Q: The target is a putative quinol monooxygenase from Stappia: MTARPVPAPSPIPVEAPLPYTLVNIFTPTGGTADRLLDVQMQEMARMNEAAAEAGWLGNEVYWASDSSCLVVITRFTDAMAAANWRATPDFAAHLERIAPLIARVDSIPVELIASHSAQRG

The starting binder is a nanobody, numbered sequentially rather than by an antibody scheme: EVQLVESGGGLVQPGGSLRLSCAASGFLFILYAMSWVRQAPGKGLEWVSYIANFEGPTNYADSVKGRFTISRDNSKNTLYLQMNSLRAEDTASYYCARVAPKTKALDVWGQGTLVTVSS

Co-folded model of the target and the binder:
């Protein structure tokens, strides 16, 4: 006698907050693009533990294909965590190191509207 | 060069409203917290309001809470102070100031704009 599979229980939705997501676009000062990337990498290593404790969930760092800007998609547990982190001494030191390398900053809070995944066999 | 230039002051009757503007140049405005500070004639400096960098939180002195609103437009590099329900004791020179990220000191100041609240 073969046992029938027990149906998986329906997941009870847990109202977990979605991450607070920022798309940050850094336009380097002329001639500083490589140095901006190097400093960004060094700063992530320096700040990682403190940022994580403040609610930073990680980032993805992209160089625009035309080399015009660095795009950093960063996530926090919520908007207050982002605001609190940006008020810390570690973040202030970060600003002092990167600001001379940057001509422009655009910071765009975004909301997840939809998520689509390809289905492949 | 770093500059802050205030505008929008003037003579207004009690109960009236004014909006002050502060045009910022020479630095990456979005990265800095900003404050408004005022000085009444013959008095010391009084902190009025604060707005964090980016689109961060605001805070107000008790004397203006509920009547004044600080805001920023990062695309225009401009700081604002909306002042409603003005009183005679609000008469002062109003300064916008940049908050140094490490020390929290006010490291760059504008020249100020005069607000006179009088009948």
């Amino acid at each position: 006698m073969t046992a029938r599979p027990v149906p998986a229980p329906s997941p009870i939705p847990v109202e977990a907050p979605l991450p607070y997501t920022l798309v940050n676009i850094f336009t380097p000062t002329g001639g500083t693009a490589d140095r901006l990337l190097d400093v960004q990498m060094q700063e992530m290593a320096r700040m990682n533990e403190a940022a994580a404790e403040a609610g930073w969930l990680g980032n993805e760092v992209y160089w625009a294909s035309d080399s015009s800007c660095l795009v950093v998609i960063t996530r926090f547990t919520d908007a207050m965590a982002a605001a609190n982190w940006r008020a810390t001494p570690d973040f202030a030191a970060h600003l002092e190191r990167i600001a001379p390398l940057i001509a422009r900053v655009d910071s765009i809070p975004v909301e997840l509207i939809a998520s689509h995944s390809a289905q492949r066999g | 060069e770093v500059q802050l230039v205030e505008s929008g002051g003037g003579l207004v009757q009690p109960g009236g409203s004014l909006r002050l503007s502060c045009a910022a140049s020479g630095f990456l405005f979005i990265l800095y917290a900003m404050s408004w500070v005022r000085q009444a004639p013959g008095k010391g400096l009084e902190w009025v309001s604060y707005i964090a960098n980016f689109e961060g939180p605001t805070n107000y002195a008790d004397s203006v809470k509920g009547r004044f609103t600080i805001s920023r437009d990062n695309s225009k590099n401009t700081l604002y102070l909306q002042m409603n329900s003005l009183r005679a004791e609000d008469t002062a020179s109003y300064y916008c100031a940049r908050v140094a990220p490490k020390t929290k000191a006010l490291d760059v100041w504008g020249q100020g704009t005069l607000v006179t609240v009088s009948s």

Where is the site?

A: It spans helical target residues from A83 to A99, loop residue I102, and strand residues N24, A103 to V105 and S107. All structures and effects here are expected from a prediction model and may not reflect real binding. Each swap is made in the parent sequence, the best binder so far, which initially has no reliable placement on the target.

Q: Does binding survive I30→R in CDR1 intact?

A: With no defined contacts at I30 to compare, the prediction is that it weakens. The variant also fails to dock reliably, leaving the cause unclear.

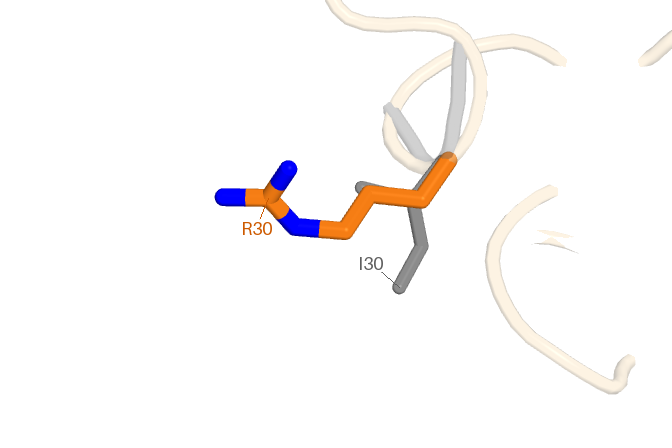
I30→R, with the old binder laid onto the new pose and no target residue near enough to draw; close-ups show old side chains gray, new ones orange and target residues blue. The close-ups each come from a single predicted structure, whose polar contacts are dashed; only those that persist from model to model count as bonds in the text.

Q: Is E55→V in CDR2 worth synthesizing for tighter binding?

A: E55 has no known partner, and the variant is predicted to bind worse. Trading this charge for a hydrophobic group leaves the placement unresolved.

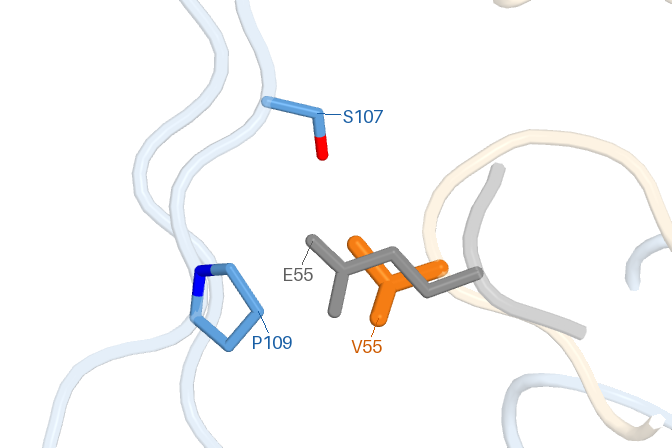
E55→V with target S107 and P109.

Q: P101 in CDR3 also lacks defined contacts. After P101→Y, does binding go down?

A: Yes, predicted binding falls. No dependable complex emerges to explain why.

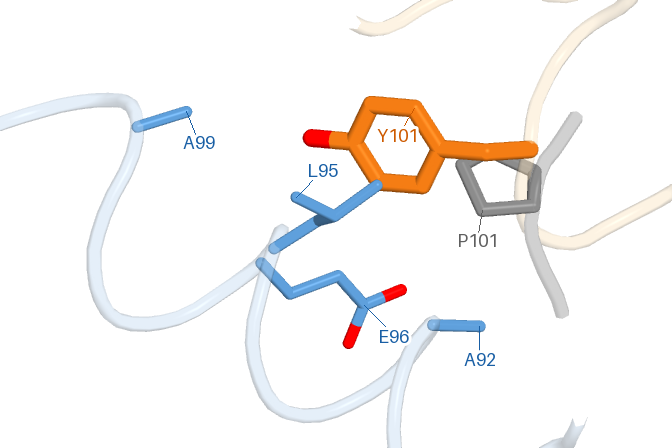
P101→Y with target A92, L95, E96 and A99.

Q: True or false: K102→E, at a CDR3 residue with no assigned contacts, changes binding very little.

A: False; predicted binding improves greatly, and this becomes the parent sequence. The nanobody now docks convincingly, with its E102 against target A92. The charge reversal may favor this orientation, but that one contact hardly explains the gain.

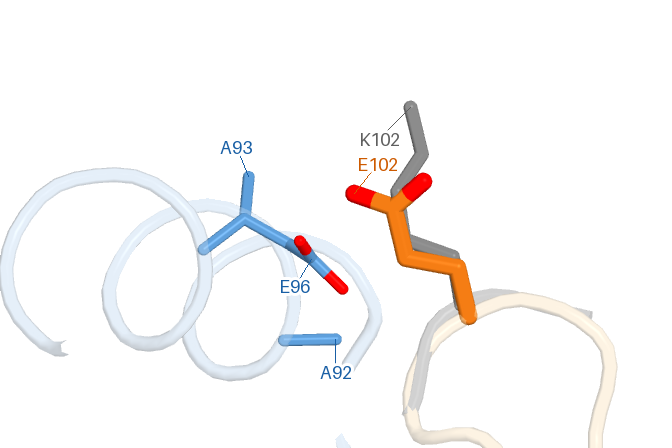
K102→E with target A92, A93 and E96.

Q: N53 in CDR2 grazes target R86, F91 and L95. Does N53→P impair binding?

A: Yes, severely in the model, and the docking becomes uncertain. Proline restricts the backbone and removes its amide hydrogen, which may distort the loop.

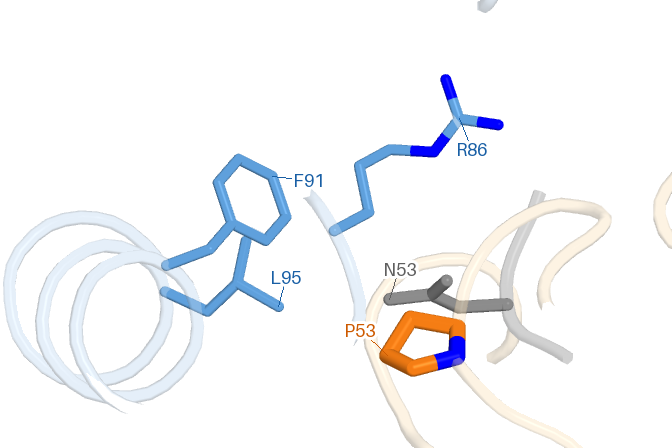
N53→P with target R86, F91 and L95.

Q: Does binding survive N53→F at that same lightly touching position?

A: No, it is predicted to weaken sharply, again without a settled placement. A broad, rigid ring may not fit there.

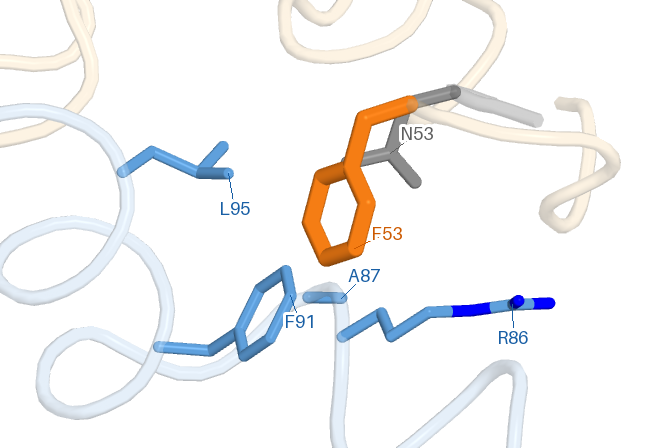
N53→F with target R86, A87, F91 and L95.

Q: G56 in CDR2 makes no consistent target contact. Is G56→Y worth making?

A: No, it is expected to bind much worse, and its position on the target becomes unreliable. The loop may need glycine's backbone freedom or its small size.

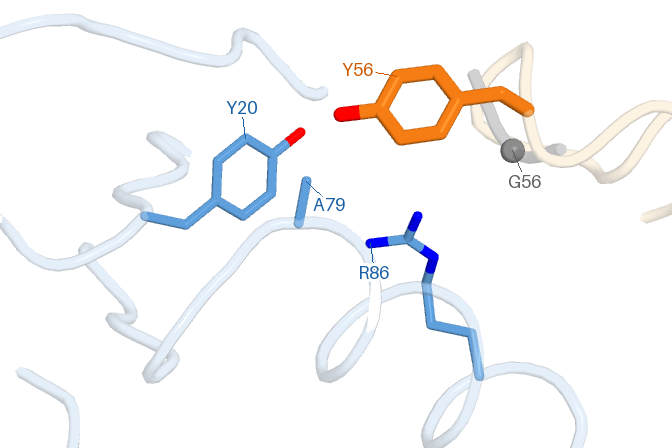
G56→Y laid onto the earlier design's pose, with target Y20, A79 and R86.

Q: The binder's I30 now rests on target V105. Does I30→F lower binding?

A: Yes, steeply, according to the prediction. The defined interface disappears, perhaps because a flat ring cannot sit against the strand as compact isoleucine does.

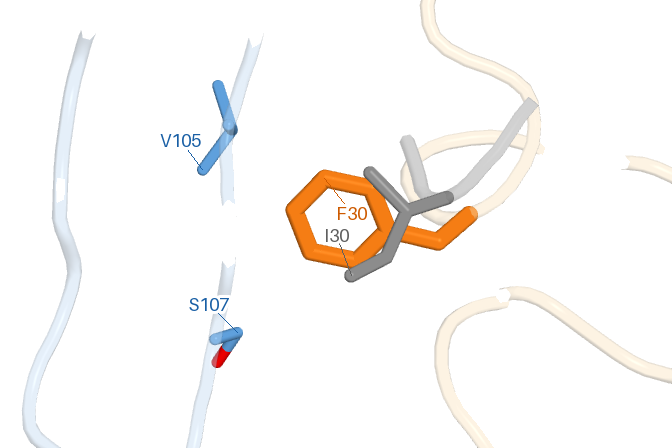
I30→F with target V105 and S107.

Q: True or false: E102→I, replacing the binder's contact with target A92, makes little difference.

A: False; computed binding deteriorates greatly, and reliable docking is lost. Although alanine is nonpolar, hydrophobicity is apparently no substitute for glutamate here.

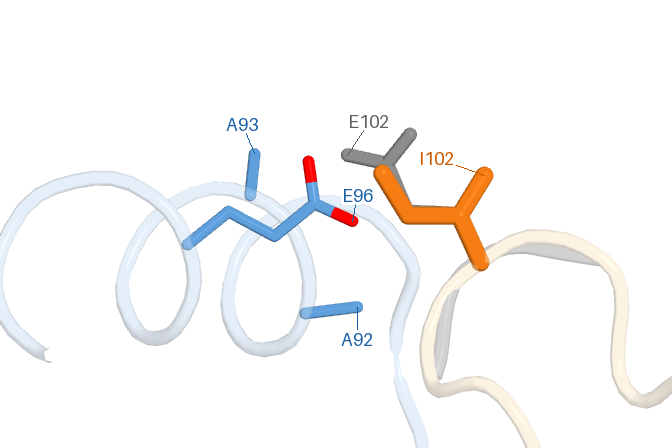
E102→I with target A92, A93 and E96.

Q: The binder's P101 also touches target A92. Does P101→W impair binding?

A: No, it brings a large predicted improvement and is carried forward. W101 covers target A92, L95, E96 and A99, and its broad indole probably buries much more of the helix than proline can. The binder's L31 also gains target V105, and its E102 gains target E96, while its K104 loses a hydrogen bond to the backbone of target A87.

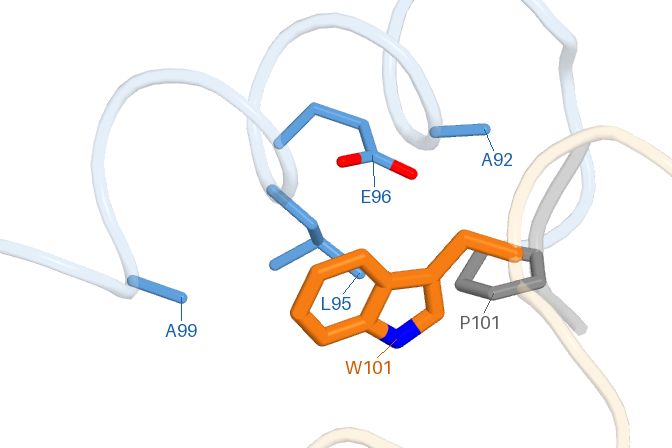
P101→W with target A92, L95, E96 and A99.

Q: F54 in CDR2 lies against target R86, F91 and S107. Does binding survive F54→Y?

A: No, modelled binding weakens drastically, with no trustworthy placement left. Tyrosine adds only a hydroxyl, suggesting that the ring's tip has no room or no partner for a polar group.

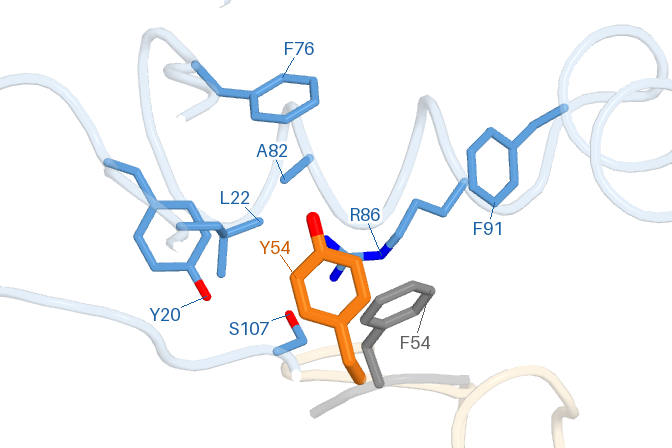
F54→Y laid onto the earlier design's pose, with target residues including Y20, L22, R86, F91 and S107.

Q: The binder's E102 touches target A92 and E96, putting two negative charges close together. Is E102→Y worth synthesizing?

A: No, it is predicted to bind far worse. Tyrosine keeps both contacts, removes the like-charge pairing and adds target A93, with a hydrogen bond to its backbone. These apparent gains leave the loss unexplained, though glutamate outperforms lysine, isoleucine and tyrosine alike.

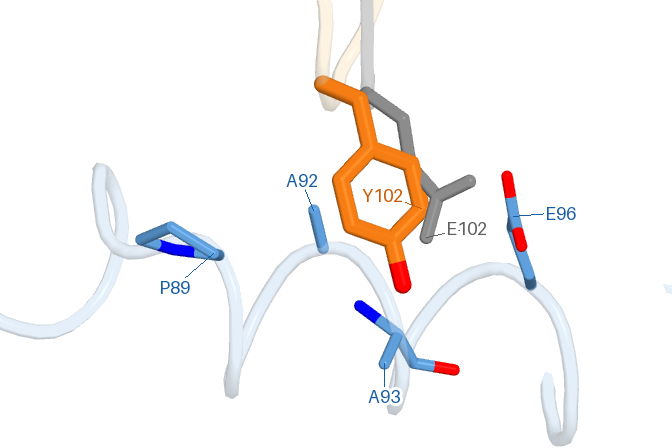
E102→Y with target P89, A92, A93 and E96.

Q: The binder's I30 now meets target V105 and S107. After I30→Y, does binding go down?

A: Yes, the expected drop is large, and the docking turns uncertain. Arginine, phenylalanine and tyrosine are all larger than isoleucine, so space may be limited.

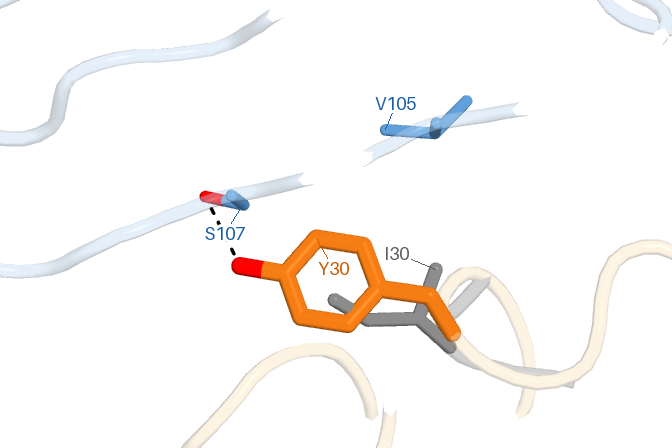
I30→Y with target V105 and S107.

Q: True or false: W101→Y, at the binder residue spanning target A92, L95, E96 and A99, changes little.

A: False; predicted binding deteriorates sharply. Tyrosine keeps the first three but misses target A99, and the binder's L31 loses target V105. The position seems to need tryptophan's reach, beyond simply being aromatic.

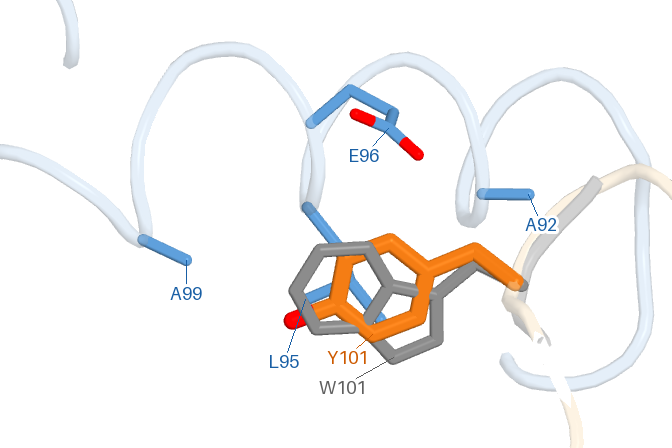
W101→Y with target A92, L95, E96 and A99.

Q: P57 in CDR2 sits against target M80 and A83. Does P57→W impair binding?

A: Yes, heavily in the prediction. The nanobody shifts, and W57 finds no lasting contact. Proline probably offers a close fit or a loop shape that bulky tryptophan cannot preserve.

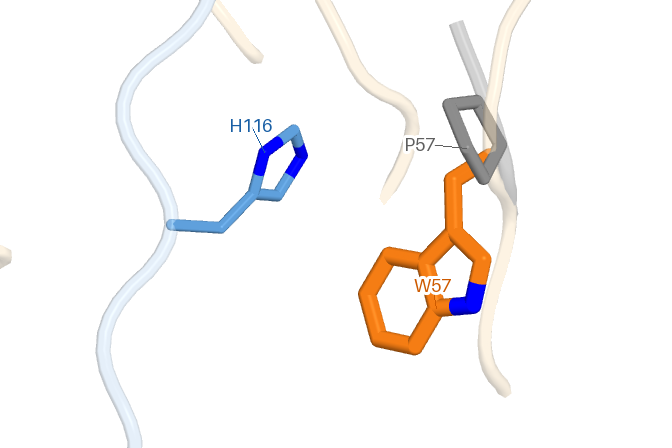
P57→W, with the old binder laid onto the new pose and target H116 drawn.

Q: The binder's E55 only brushes target R86 and P109. Does binding survive E55→Y intact?

A: Yes, it is predicted to stay about level, so the parent sequence keeps E55. Tyrosine lies against target S107 and P109 and hydrogen-bonds to the S107 backbone. Those additions may only offset what glutamate supplies.

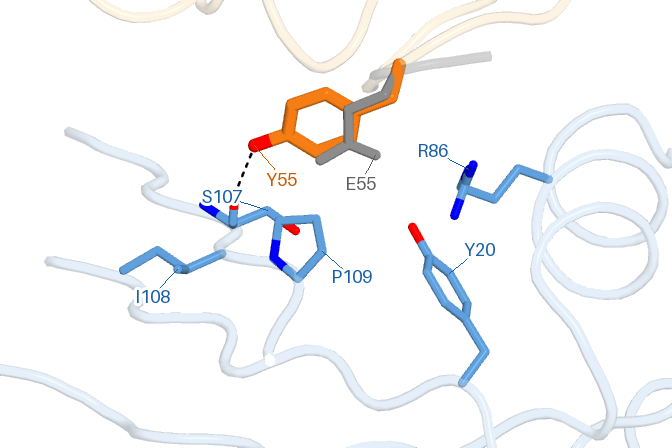
E55→Y with target Y20, R86, S107, I108 and P109.

Q: L31 in CDR1 bridges target L95 and V105. Is L31→S worth making?

A: No, it is expected to bind much worse. Serine retains only target L95, and although the binder's L28 picks up target V105, its E102 loses target E96. A small polar residue probably cannot fill the hydrophobic space between helix and strand.

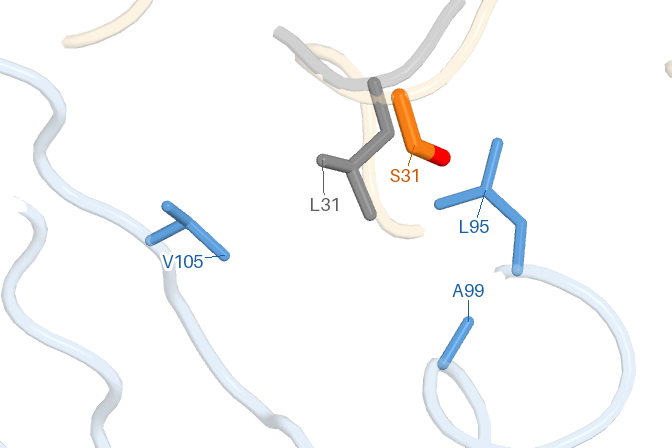
L31→S with target L95, A99 and V105.

Q: The binder's N53 still skims target R86, F91 and L95. With W101 present, does N53→P reduce binding?

A: Yes, predicted binding goes down. The nanobody stays docked this time, but P53 makes no consistent contact, which fits proline being too short or too constraining.

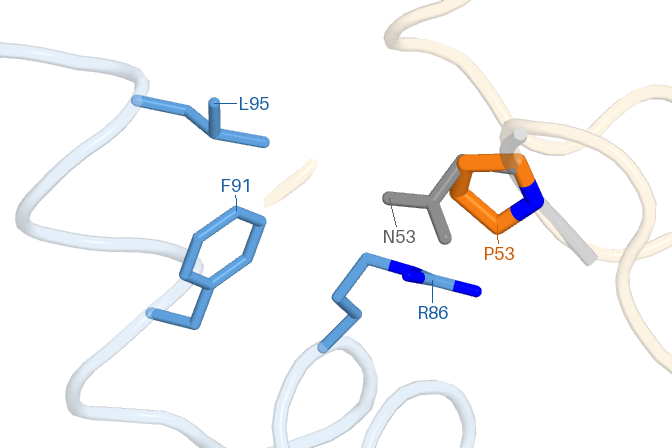
N53→P in the W101 background, with target R86, F91 and L95.

Q: True or false: N53→M, beside those same three target residues, changes binding very little.

A: False; modelled binding improves, and the swap is kept. M53 presses against target R86, F91 and L95, although the binder's F54 gives up F91. Flexible, unbranched methionine plausibly fills a space that asparagine underfills and that rigid proline and phenylalanine fit poorly.

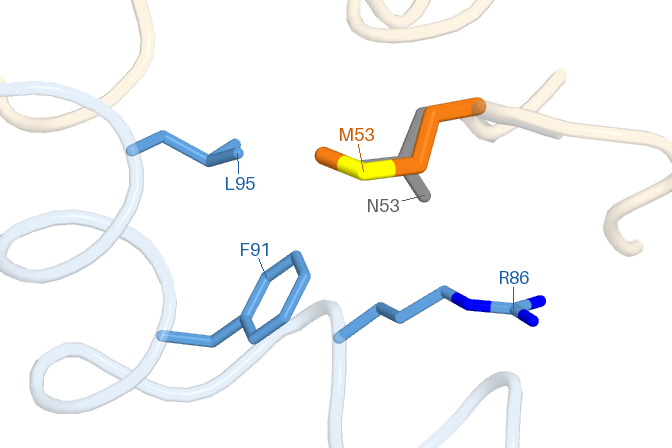
N53→M with target R86, F91 and L95.

Q: Which design is best overall?

A: N53→M/P101→W/K102→E, which docks with confidence and is predicted to bind far better than the start: EVQLVESGGGLVQPGGSLRLSCAASGFLFILYAMSWVRQAPGKGLEWVSYIAMFEGPTNYADSVKGRFTISRDNSKNTLYLQMNSLRAEDTASYYCARVAWETKALDVWGQGTLVTVSS

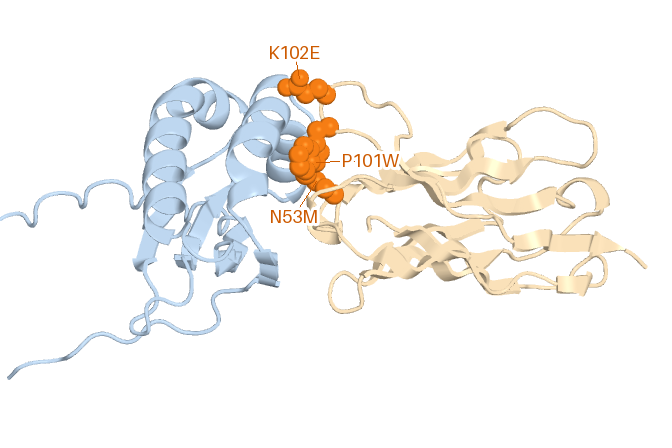
The final complex, with the target pale blue, the binder pale orange and side chains that differ from the start as orange spheres.

Q: What does this target want from a binder?

A: The predictions favor closely fitted, mostly hydrophobic side chains from all three loops. In CDR1, compact aliphatic I30 and L31 cover target V105, with L31 also reaching target L95. L28, which no variant tests, meets target A99, I102 and R104.

In CDR2, they favor flexible methionine at 53 against target R86, F91 and L95, phenylalanine at 54 against target R86 and S107, glycine at 56, and proline at 57 against target A83. In CDR3, they favor tryptophan at 101 along the target helix from A92 to A99, and glutamate at 102 despite the nearby target E96.

They argue against larger residues at binder positions 30, 56 and 57, serine at 31, proline or phenylalanine at 53, tyrosine at 54 or 101, and lysine, isoleucine or tyrosine at 102. Position 55 tolerates tyrosine, while valine fares worse in the starting sequence. As tyrosine at 55 and 102 shows, extra contacts and hydrogen bonds need not improve predicted binding.